# Reading a Predicted Interface: A Minibinder for a GGDEF Domain-Containing Protein

The target is a GGDEF domain-containing protein from Streptomycetaceae, and the binder is a 65-residue minibinder.

Target sequence: MNDRDRREITVVRKNGFKAINDRFGHTAGGQVVITLAHRLQQWATAHRGVATRLGGDEFATLVHLPRHTAERELTALRAHMNRPVPHQDQLLPFTVSIGAAHTTDLPSHNYSALLHAADVAMYRVKTSAEAFPHLATADDATLTPVNGRRAGRPGTHTPGRVL

Starting binder sequence: MKEEVFEKFDEKVVERIKKILKKSKNLNEALTLLKKSKGKFSPKEFAKAQLVIAFIYIEEEEEEE

This is the structural model for those sequences.
């Protein structure tokens, strides 16, 4: 109810990156990435935000989103992103992993903390094979980045692709 | 303190972003100026700049409402 700060970062990663190219040719992965970028941009714009590609098969948004709608909107985003991609008379199947962090759920509201927490949440979805996008908790905000060097001991900064 | 200090933006990139913000009245203007200067950023820097600019302006728009 008293949710005044409504900024949300979403991190999206395409699952099965290697498998798509192996099955459908080396250009198929590129087509999927391009299409996913466009789909994510559509969603972000509808929520007064921006979408960008972090690199490889990872993307991020920053959007305006009331907290009470967050789970519903992320479910819709997953469905939108997961639609098959047309390529050379085929429909390329794939799925995405989605994690998000909303400012009302975290003790720190700065950009870096939100992005880190969303990335951790996305990684949890990827490793758990969950169908539902994950909203980061305060615990996620304190965890070492999934690509960081220090597992199990927080507080050490590491160079990373997303931060 | 801020993790950004150690990992994220080169000082010249911060200066470029600050110049864009000073010249801009809203998110659309800021993103337009950023796009015009895209060649002055690495792809990763450009992506992060888009997010930081949006982060700043979305809060301001909410306060106006």
């Amino acid at each position: 109810m008293n949710d005044r700060d409504r900024r949300e970062i979403t991190v999206v990663r395409k699952n099965g990156f290697k498998a798509i190219n192996d099955r459908f040719g080396h250009t198929a992965g590129g087509q999927v990435v391009i299409t996913l970028a466009h789909r994510l941009q559509q969603w972000a714009t509808a929520h007064r935000g921006v979408a960008t590609r972090l690199g490889g098969d990872e993307f991020a948004t920053l959007v305006h989103l009331p907290r009470h709608t967050a789970e519903r909107e992320l479910t819709a985003l997953r469905a939108h992103m997961n639609r098959p991609v047309p390529h050379q008379d085929q429909l390329l199947p794939f799925t995405v992993s989605i994690g998000a962090a909303h400012t009302t759920d975290l003790p720190s509201h700065n950009y870096s903390a939100l992005l880190h927490a969303a990335d951790v949440a996305m990684y949890r979805v990827k490793t758990s094979a969950e169908a539902f996008p994950h909203l980061a908790t305060a615990d996620d905000a304190t965890l070492t980045p999934v690509n960081g060097r220090r597992a199990g001991r927080p507080g050490t900064h590491t160079p990373g692709r997303v931060l | 303190m801020k993790e950004e200090v150690f990992e994220k933006f080169d000082e010249k990139v911060v200066e470029r972003i600050k110049k864009i913000l000073k010249k801009s009245k809203n998110l659309n203007e800021a993103l337009t100026l950023l796009k015009k200067s895209k060649g002055k950023f690495s792809p990763k820097e450009f992506a992060k700049a888009q997010l930081v600019i949006a982060f700043i302006y979305i809060e301001e728009e909410e306060e106006e409402e």

Every structure here, and every verdict on binding, is computed from predicted complexes; none is measured.

## Trial 1: Val52→Arg / Ile58→Trp

Q: The parent sequence is, for now, the starting design. Both replacements fall on the binder's helix 3. Val52 packs against the target's Tyr111, while Ile58 sits among the target's Arg7, Leu62, Val63 and His64. Is the Val52→Arg / Ile58→Trp variant predicted to strengthen or weaken binding to the target?

A: Predicted to weaken it, so the parent sequence stays as it is. The model finds no placement of this variant that it trusts, so there are no new contacts to read. One possible reason is that a charged arginine replaces an apolar side chain at position 52, but the two replacements arrive together and neither can be blamed alone.

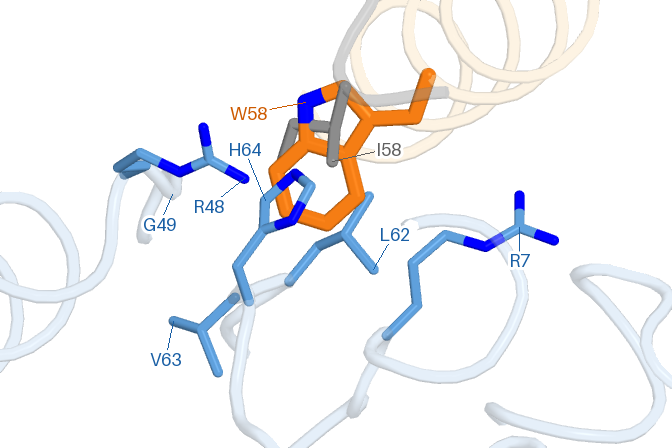
Close-up of Ile58→Trp, with the old side chain in gray, the new one in orange and target residues, including Arg7, Leu62, Val63 and His64, in blue. Here and below, any dashes link polar atoms that lie close in one sampled model; the discussion ignores those that don't recur across predictions.

## Trial 2: Ile58→Val

Q: Position 58 comes up again, this time by itself. In the parent sequence, Ile58 rests on the target's Arg7, Leu62, Val63 and His64. Explain what Ile58→Val does to the predicted binding of the binder.

A: It leaves predicted binding about unchanged, and the parent sequence keeps Ile58. The smaller valine still packs on the target's Arg7 and His64 but no longer on Leu62 or Val63. Meanwhile the binder's Leu51 picks up a contact with Leu62. Valine is also apolar, and the new leucine contact may offset some of what the smaller side chain gives up.

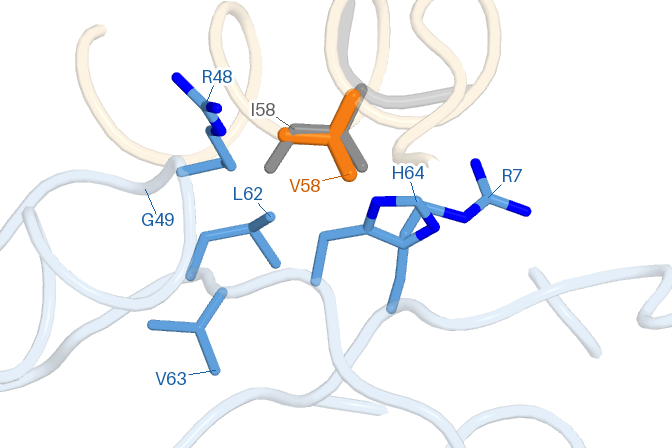
Close-up of Ile58→Val beside the target's Arg7, Leu62, Val63 and His64.

## Trial 3: Leu27→Phe / Ala54→Val

Q: Leu27, on the binder's helix 2, only grazes the target's Arg48. Ala54, on helix 3, packs against the target's Val50 and Leu62. In a hypothetical where the parent sequence acquires Leu27→Phe / Ala54→Val, which direction would predicted binding move?

A: Downward, most likely, and by a large margin. The parent sequence is kept. No reliable arrangement of the complex emerges, so the fate of the old contacts is unknown. Both new side chains are bulkier than the ones they replace, and crowding is a plausible cause, though the trial cannot say at which position.

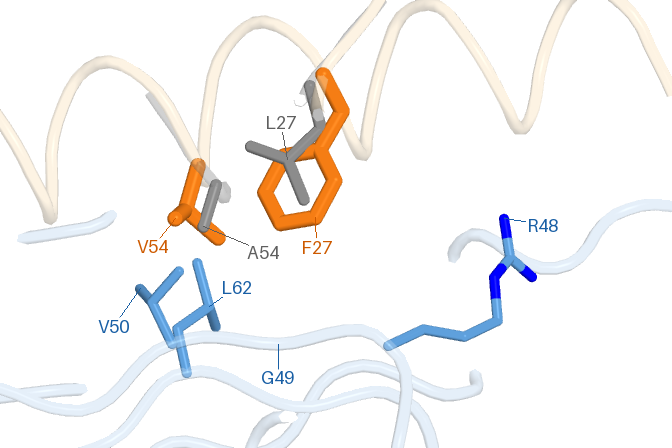
Close-up of Ala54→Val and Leu27→Phe, with the target's Arg48, Gly49, Val50 and Leu62.

## Trial 4: Ile58→Glu

Q: Ile58 still packs on the target's Arg7, Leu62, Val63 and His64. Now a negatively charged side chain takes its place, with nothing else altered. Is the Ile58→Glu variant predicted to strengthen or weaken binding to the target?

A: Predicted to weaken it; the parent sequence carries on with isoleucine. The model cannot settle on a dependable pose, so whether the glutamate meets Arg7 is not known. The likely difficulty is polarity: a charged group is poorly suited to a spot beside the target's Leu62 and Val63, whereas apolar valine is tolerated there.

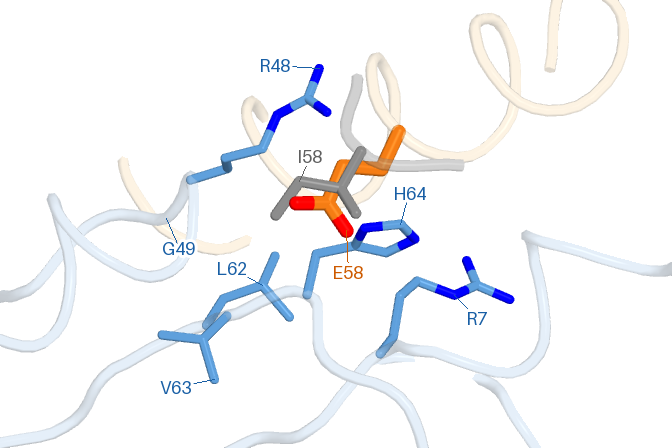
Close-up of Ile58→Glu near the target's Arg7, Leu62, Val63 and His64.

## Trial 5: Lys44→Glu

Q: Lys44 lies on the binder's helix 3 and makes only a glancing contact with the target's Leu54. The replacement reverses its charge. Explain what Lys44→Glu does to the predicted binding of the binder.

A: It leaves predicted binding about where it was, and the parent sequence retains Lys44. The new glutamate has no lasting contact with the target. Since the lysine has so little contact to lose, this position probably contributes little either way.

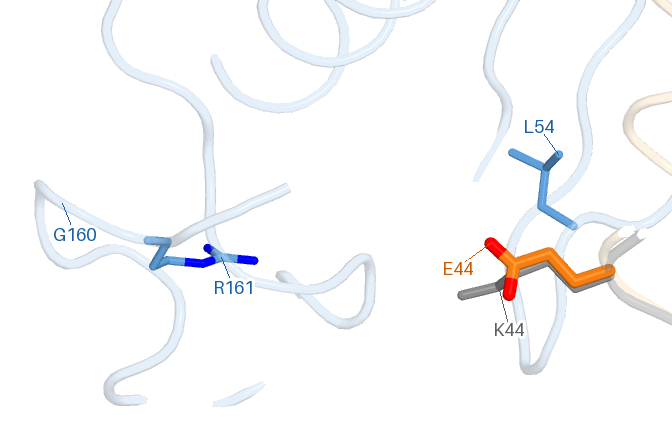
Close-up of Lys44→Glu, with the target's Leu54, Gly160 and Arg161.

## Trial 6: Glu3→His / Phe55→His

Q: Glu3, in the loop at the start of the binder, has no steady contact with the target. Phe55, on helix 3, is far busier: it packs on the target's Arg7, Leu62, Asn110, Tyr111 and Leu114, and its backbone hydrogen-bonds to Arg7. In a hypothetical where the parent sequence acquires Glu3→His / Phe55→His, which direction would predicted binding move?

A: Downward, most likely, so neither histidine is carried forward. The prediction offers no trustworthy pose from which to read new contacts. Histidine is aromatic but more polar than phenylalanine, which may suit the apolar part of this site less well. With Glu3 altered too, that remains a suspicion about position 55 rather than a finding.

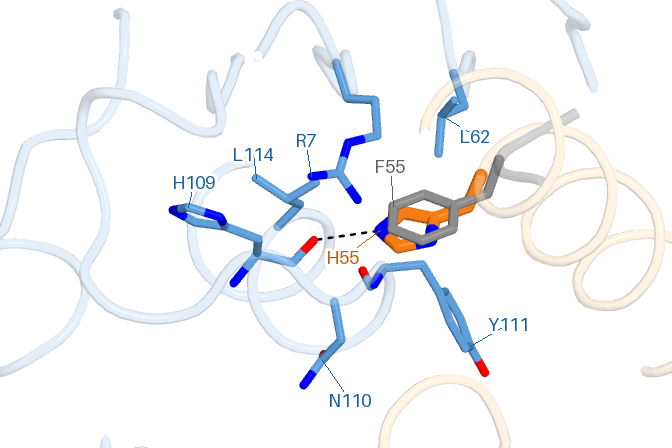
Close-up of Phe55→His with the target's Arg7, Leu62, His109, Asn110, Tyr111 and Leu114.

## Trial 7: Lys8→Gln / Phe55→Trp

Q: Lys8, near the start of the binder, just brushes the target's Ser112. Phe55 packs on the target's Arg7, Leu62, Asn110, Tyr111 and Leu114, with a backbone hydrogen bond to Arg7. Is the Lys8→Gln / Phe55→Trp variant predicted to strengthen or weaken binding to the target?

A: Predicted to strengthen it, and the double variant becomes the parent sequence. Trp55 keeps all of Phe55's contacts and adds the target's Thr103 and His109. Gln8 merely brushes Tyr111. Elsewhere, the side chain of the binder's Glu4 gains hydrogen bonds to Ser112, to both its side chain and its backbone. Tryptophan's larger aromatic surface is a reasonable explanation, but the pair is tested together, so the credit is shared.

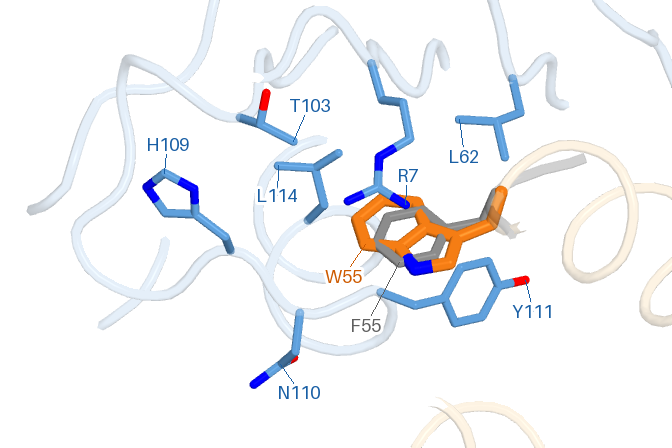
Close-up of Phe55→Trp with the target's Arg7, Leu62, Thr103, His109, Asn110, Tyr111 and Leu114.

## Trial 8: Gln8→Leu / Ala54→Trp

Q: Gln8 touches the target's Tyr111 only lightly, while Ala54 packs on the target's Val50 and Leu62. Explain what Gln8→Leu / Ala54→Trp does to the predicted binding of the binder.

A: It impairs predicted binding, and the parent sequence stands. The binder shifts on the target. Leu8 now packs on Ser112 and Leu115, and Trp54 on Gly49 and Val50, but no longer on Leu62. Trp55 reaches Ile9, and the backbone of the binder's Lys48 hydrogen-bonds to Tyr111. In exchange, Glu4 loses its side-chain hydrogen bonds to Ser112, keeping only one from its backbone, and the binder's Leu31 leaves Val50. The much larger side chain at position 54 may force the shift, though Leu8 could share in it.

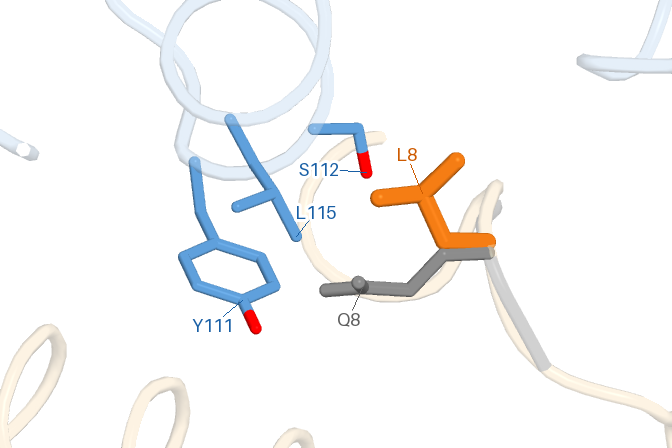
Close-up of Gln8→Leu, the old binder laid onto the new pose, with the target's Tyr111, Ser112 and Leu115.

## Trial 9: Lys48→Arg / Gln50→Lys

Q: Both positions are on the binder's helix 3. Lys48 lightly touches the target's Tyr111. Gln50 packs on the target's Thr52 and hydrogen-bonds to it. In a hypothetical where the parent sequence acquires Lys48→Arg / Gln50→Lys, which direction would predicted binding move?

A: Upward, most likely, and both replacements enter the parent sequence. Arg48 touches Tyr111 as lightly as the lysine did. Lys50 gives up the contacts with Thr52, packs on the target's Val50 and places a side-chain hydrogen bond on the backbone of Ala51. Lysine's longer side chain may help it reach this new partner, but the gain belongs to the pair.

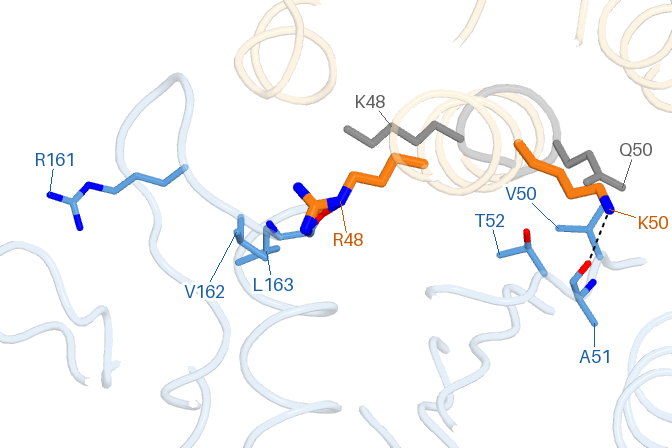
Close-up of Gln50→Lys and Lys48→Arg, with the target's Val50, Ala51, Thr52, Arg161, Val162 and Leu163.

## Trial 10: Ile58→Met

Q: Position 58 returns on the updated parent sequence, where Ile58 still packs on the target's Arg7, Leu62, Val63 and His64. Is the Ile58→Met variant predicted to strengthen or weaken binding to the target?

A: Predicted to strengthen it, and Met58 joins the parent sequence. Methionine packs on the same four target residues. Around it, the binder's Glu62 now packs on the target's Arg7 and forms a salt bridge with it. There are losses too: Leu51 leaves Ala60, Ala54 leaves Leu62, and Trp55 gives up its backbone hydrogen bond to Arg7. The added attraction between opposite charges at Glu62 and Arg7 probably helps, and since this is a single replacement, the gain traces to Met58.

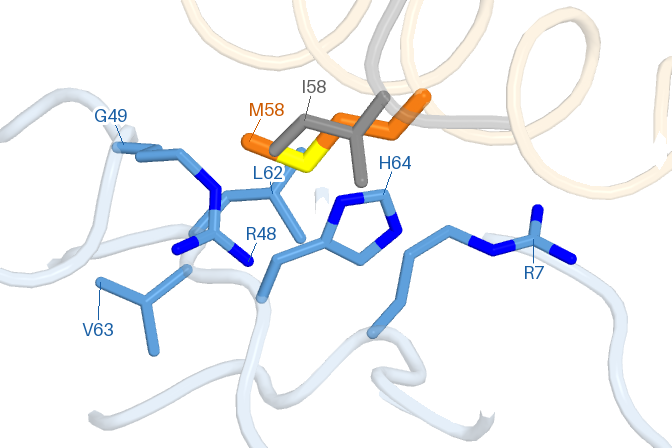
Close-up of Ile58→Met with the target's Arg7, Leu62, Val63 and His64.

## Trial 11: Glu59→Asp

Q: Glu59, on the binder's helix 3, packs on the target's Arg7 and forms a salt bridge with it. Aspartate carries the same charge on a shorter side chain. Explain what Glu59→Asp does to the predicted binding of the binder.

A: It impairs predicted binding, so the parent sequence keeps Glu59. Asp59 holds the salt bridge but no longer packs on Arg7, and the neighboring Glu62 stops packing there as well. Trp55 regains its backbone hydrogen bond to Arg7, which evidently does not make up the difference. The shorter side chain likely covers the arginine less well.

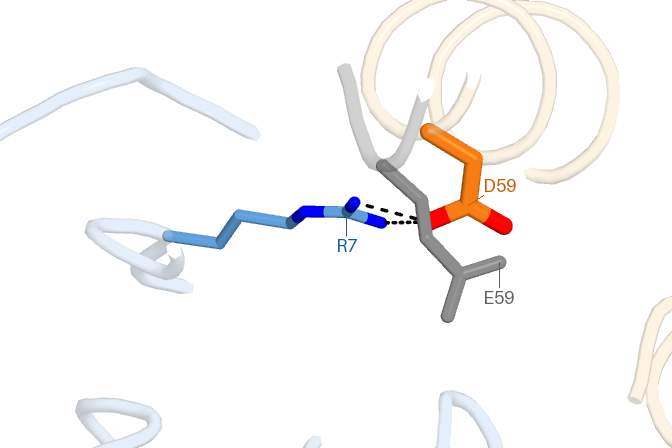
Close-up of Glu59→Asp with the target's Arg7.

## Trial 12: Glu61→His

Q: Glu61, also on helix 3, has only a slight contact with the target's His64. In a hypothetical where the parent sequence acquires Glu61→His, which direction would predicted binding move?

A: Downward, most likely; the parent sequence does not change. His61 makes no steady contact with the target, and the binder's Glu62 loses both its packing and its salt bridge with Arg7. A plausible reason is the loss of a negative charge near a basic part of the target, even though Glu61 itself touches so little.

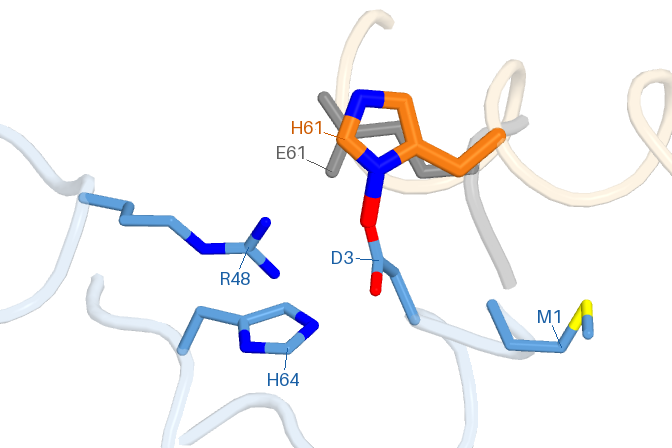
Close-up of Glu61→His with the target's Met1, Asp3, Arg48 and His64.

## Trial 13: Glu61→Phe

Q: The same glutamate, with the same slight contact with the target's His64, is now replaced by a large apolar ring. Is the Glu61→Phe variant predicted to strengthen or weaken binding to the target?

A: Predicted to weaken it, and Glu61 remains in the parent sequence. Phe61 does gain a contact, packing on the target's Arg48, while Glu62 no longer packs on Arg7. As with histidine, the missing negative charge may be what costs the design; one new contact does not rescue it.

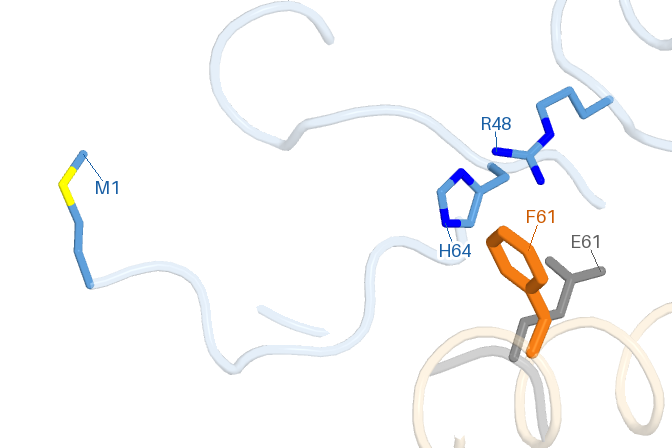
Close-up of Glu61→Phe with the target's Met1, Arg48 and His64.

## Trial 14: Leu51→Phe

Q: Leu51 sits on the binder's helix 3 and packs on the target's Thr52 and Tyr111. Explain what Leu51→Phe does to the predicted binding of the binder.

A: It impairs predicted binding, and the parent sequence holds on to leucine. Yet Phe51 touches more of the target, packing on Val50, Ala51, Thr52, Ala60, Thr61, Leu62 and Tyr111, and Glu62 adds a contact with Asp5. These contacts do not explain the decline. The larger ring may carry a cost that a list of neighbors does not show.

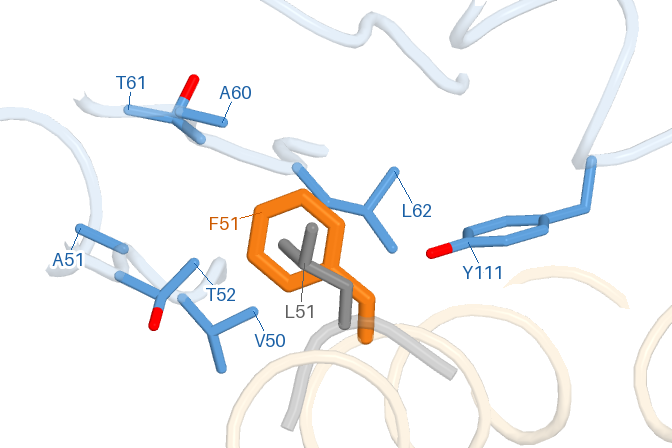
Close-up of Leu51→Phe with the target's Val50, Ala51, Thr52, Ala60, Thr61, Leu62 and Tyr111.

## Trial 15: Glu59→Tyr

Q: Glu59 is tested again. It packs on the target's Arg7 and forms a salt bridge with it; tyrosine is larger and aromatic but uncharged. In a hypothetical where the parent sequence acquires Glu59→Tyr, which direction would predicted binding move?

A: Downward, most likely, and the parent sequence is retained. Tyr59 still packs on Arg7, but its salt bridge is gone, and Glu62 loses both its packing and its salt bridge with the same arginine. A neutral side chain cannot replace the charge attraction, which is the likeliest reason.

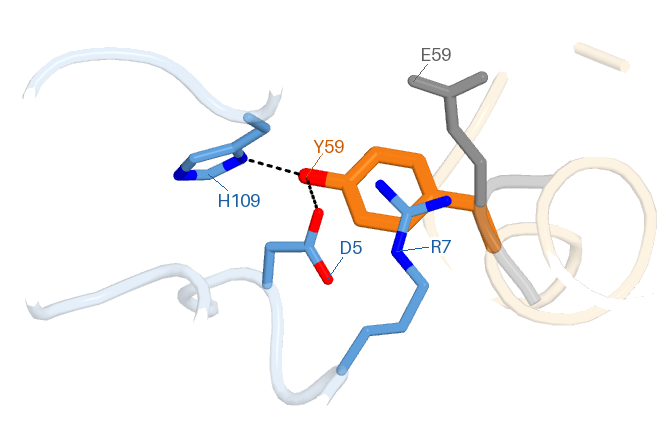
Close-up of Glu59→Tyr with the target's Asp5, Arg7 and His109.

## Trial 16: Gln8→Lys / Trp55→Phe

Q: These replacements restore the starting residues at two positions. Gln8 lightly touches the target's Tyr111 and Leu163. Trp55 packs on the target's Arg7, Ile9, Leu62, His109, Asn110, Tyr111 and Leu114. Is the Gln8→Lys / Trp55→Phe variant predicted to strengthen or weaken binding to the target?

A: Predicted to weaken it, so Gln8 and Trp55 stay in the parent sequence. Lys8 has no steady contact, and Phe55 keeps only Arg7, Leu62, Asn110 and Tyr111. The side chain of Glu4 also loses its hydrogen bonds to Tyr111 and Ser112. The smaller aromatic surface at position 55 is a likely factor, but once more the two positions change together.

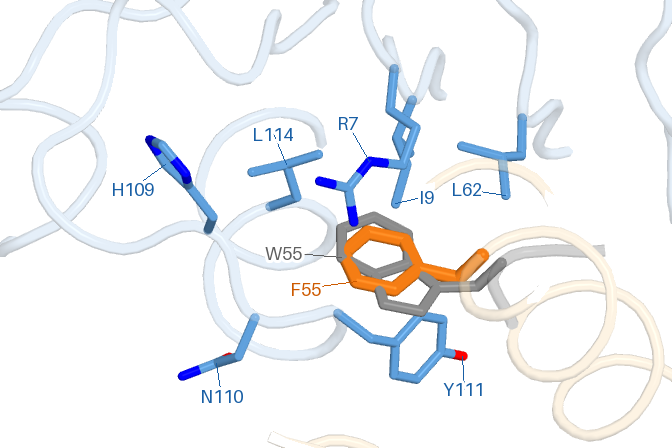
Close-up of Trp55→Phe with the target's Arg7, Ile9, Leu62, His109, Asn110, Tyr111 and Leu114.

## Trial 17: Arg48→Gln / Glu59→Arg

Q: The binder's Arg48 packs on the target's Leu163, and Glu59 packs on the target's Arg7 with a salt bridge. Explain what Arg48→Gln / Glu59→Arg does to the predicted binding of the binder.

A: It impairs predicted binding, leaving the parent sequence in place. Gln48 only skims Tyr111. Arg59 packs on Arg7 but sets two positive charges close together, and Glu62 loses its packing and salt bridge there. Ala54 regains Leu62, while Trp55 gains Thr103 and a backbone hydrogen bond to Arg7. Repulsion between like charges is the probable problem, although the change at position 48 may add to it.

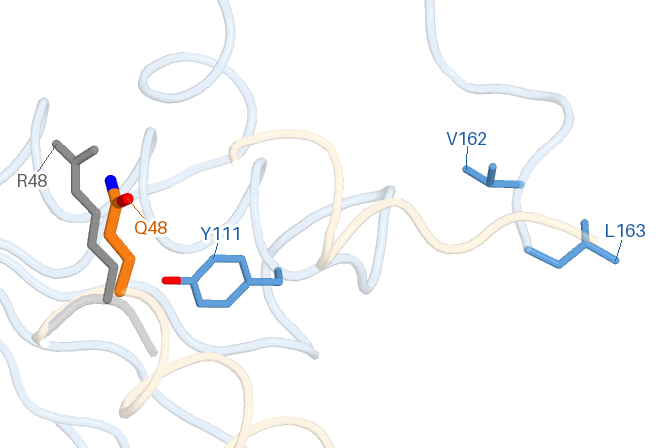
Close-up of Arg48→Gln with the target's Tyr111, Val162 and Leu163.

## The final design

The best design overall is the one reached in trial 10. It carries Lys8→Gln / Lys48→Arg / Gln50→Lys / Phe55→Trp / Ile58→Met, and its predicted binding is far better than that of the starting design.

Final binder sequence: MKEEVFEQFDEKVVERIKKILKKSKNLNEALTLLKKSKGKFSPKEFARAKLVIAWIYMEEEEEEE

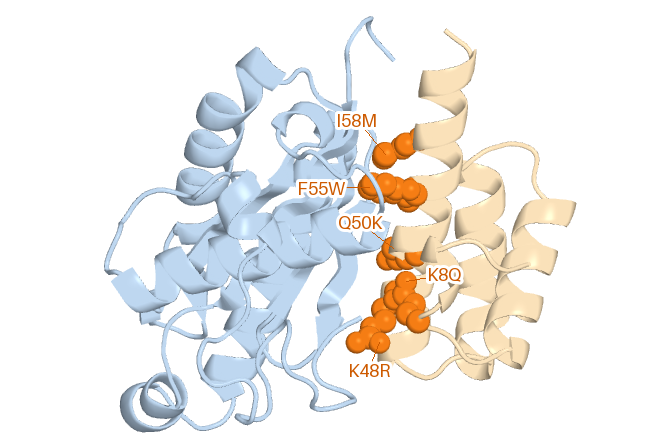
The whole final complex, target in pale blue and binder in pale orange, with the side chains that differ from the start shown as orange spheres.

## What this target wants from a binder

The predictions favor a binder that lays helix 3 across the target, with help from the loop at its start. Position 55 is the broadest contact point, and they favor a large aromatic side chain there. Tryptophan does better than phenylalanine in both directions tested, though position 8 changes each time.

Position 58 calls for an apolar side chain. Methionine is favored over isoleucine, valine is about equal to isoleucine, and glutamate is disfavored. Tryptophan also fares poorly, but only alongside a change at position 52.

Around the target's Arg7, the predictions favor negative charge, and its placement matters. Glu59 does better than aspartate or tyrosine, and also than arginine, which was tested with a second change. Glu61 is worth keeping despite its slight contact, and Glu62 adds a salt bridge in the final model. Glu4 contributes hydrogen bonds to Tyr111 and Ser112.

Near the target's Val50, Ala51 and Thr52, lysine at position 50 is favored together with arginine at position 48. Leucine is preferred to phenylalanine at position 51. Keeping alanine at position 54 looks prudent, since both larger replacements coincide with weaker predictions, though neither was tested alone.

What to avoid, then, is charge at position 58, loss of the negative charge at positions 59 and 61, and the assumption that more contacts mean better binding. Phe51 touches more of the target than Leu51 and is still predicted to bind less well.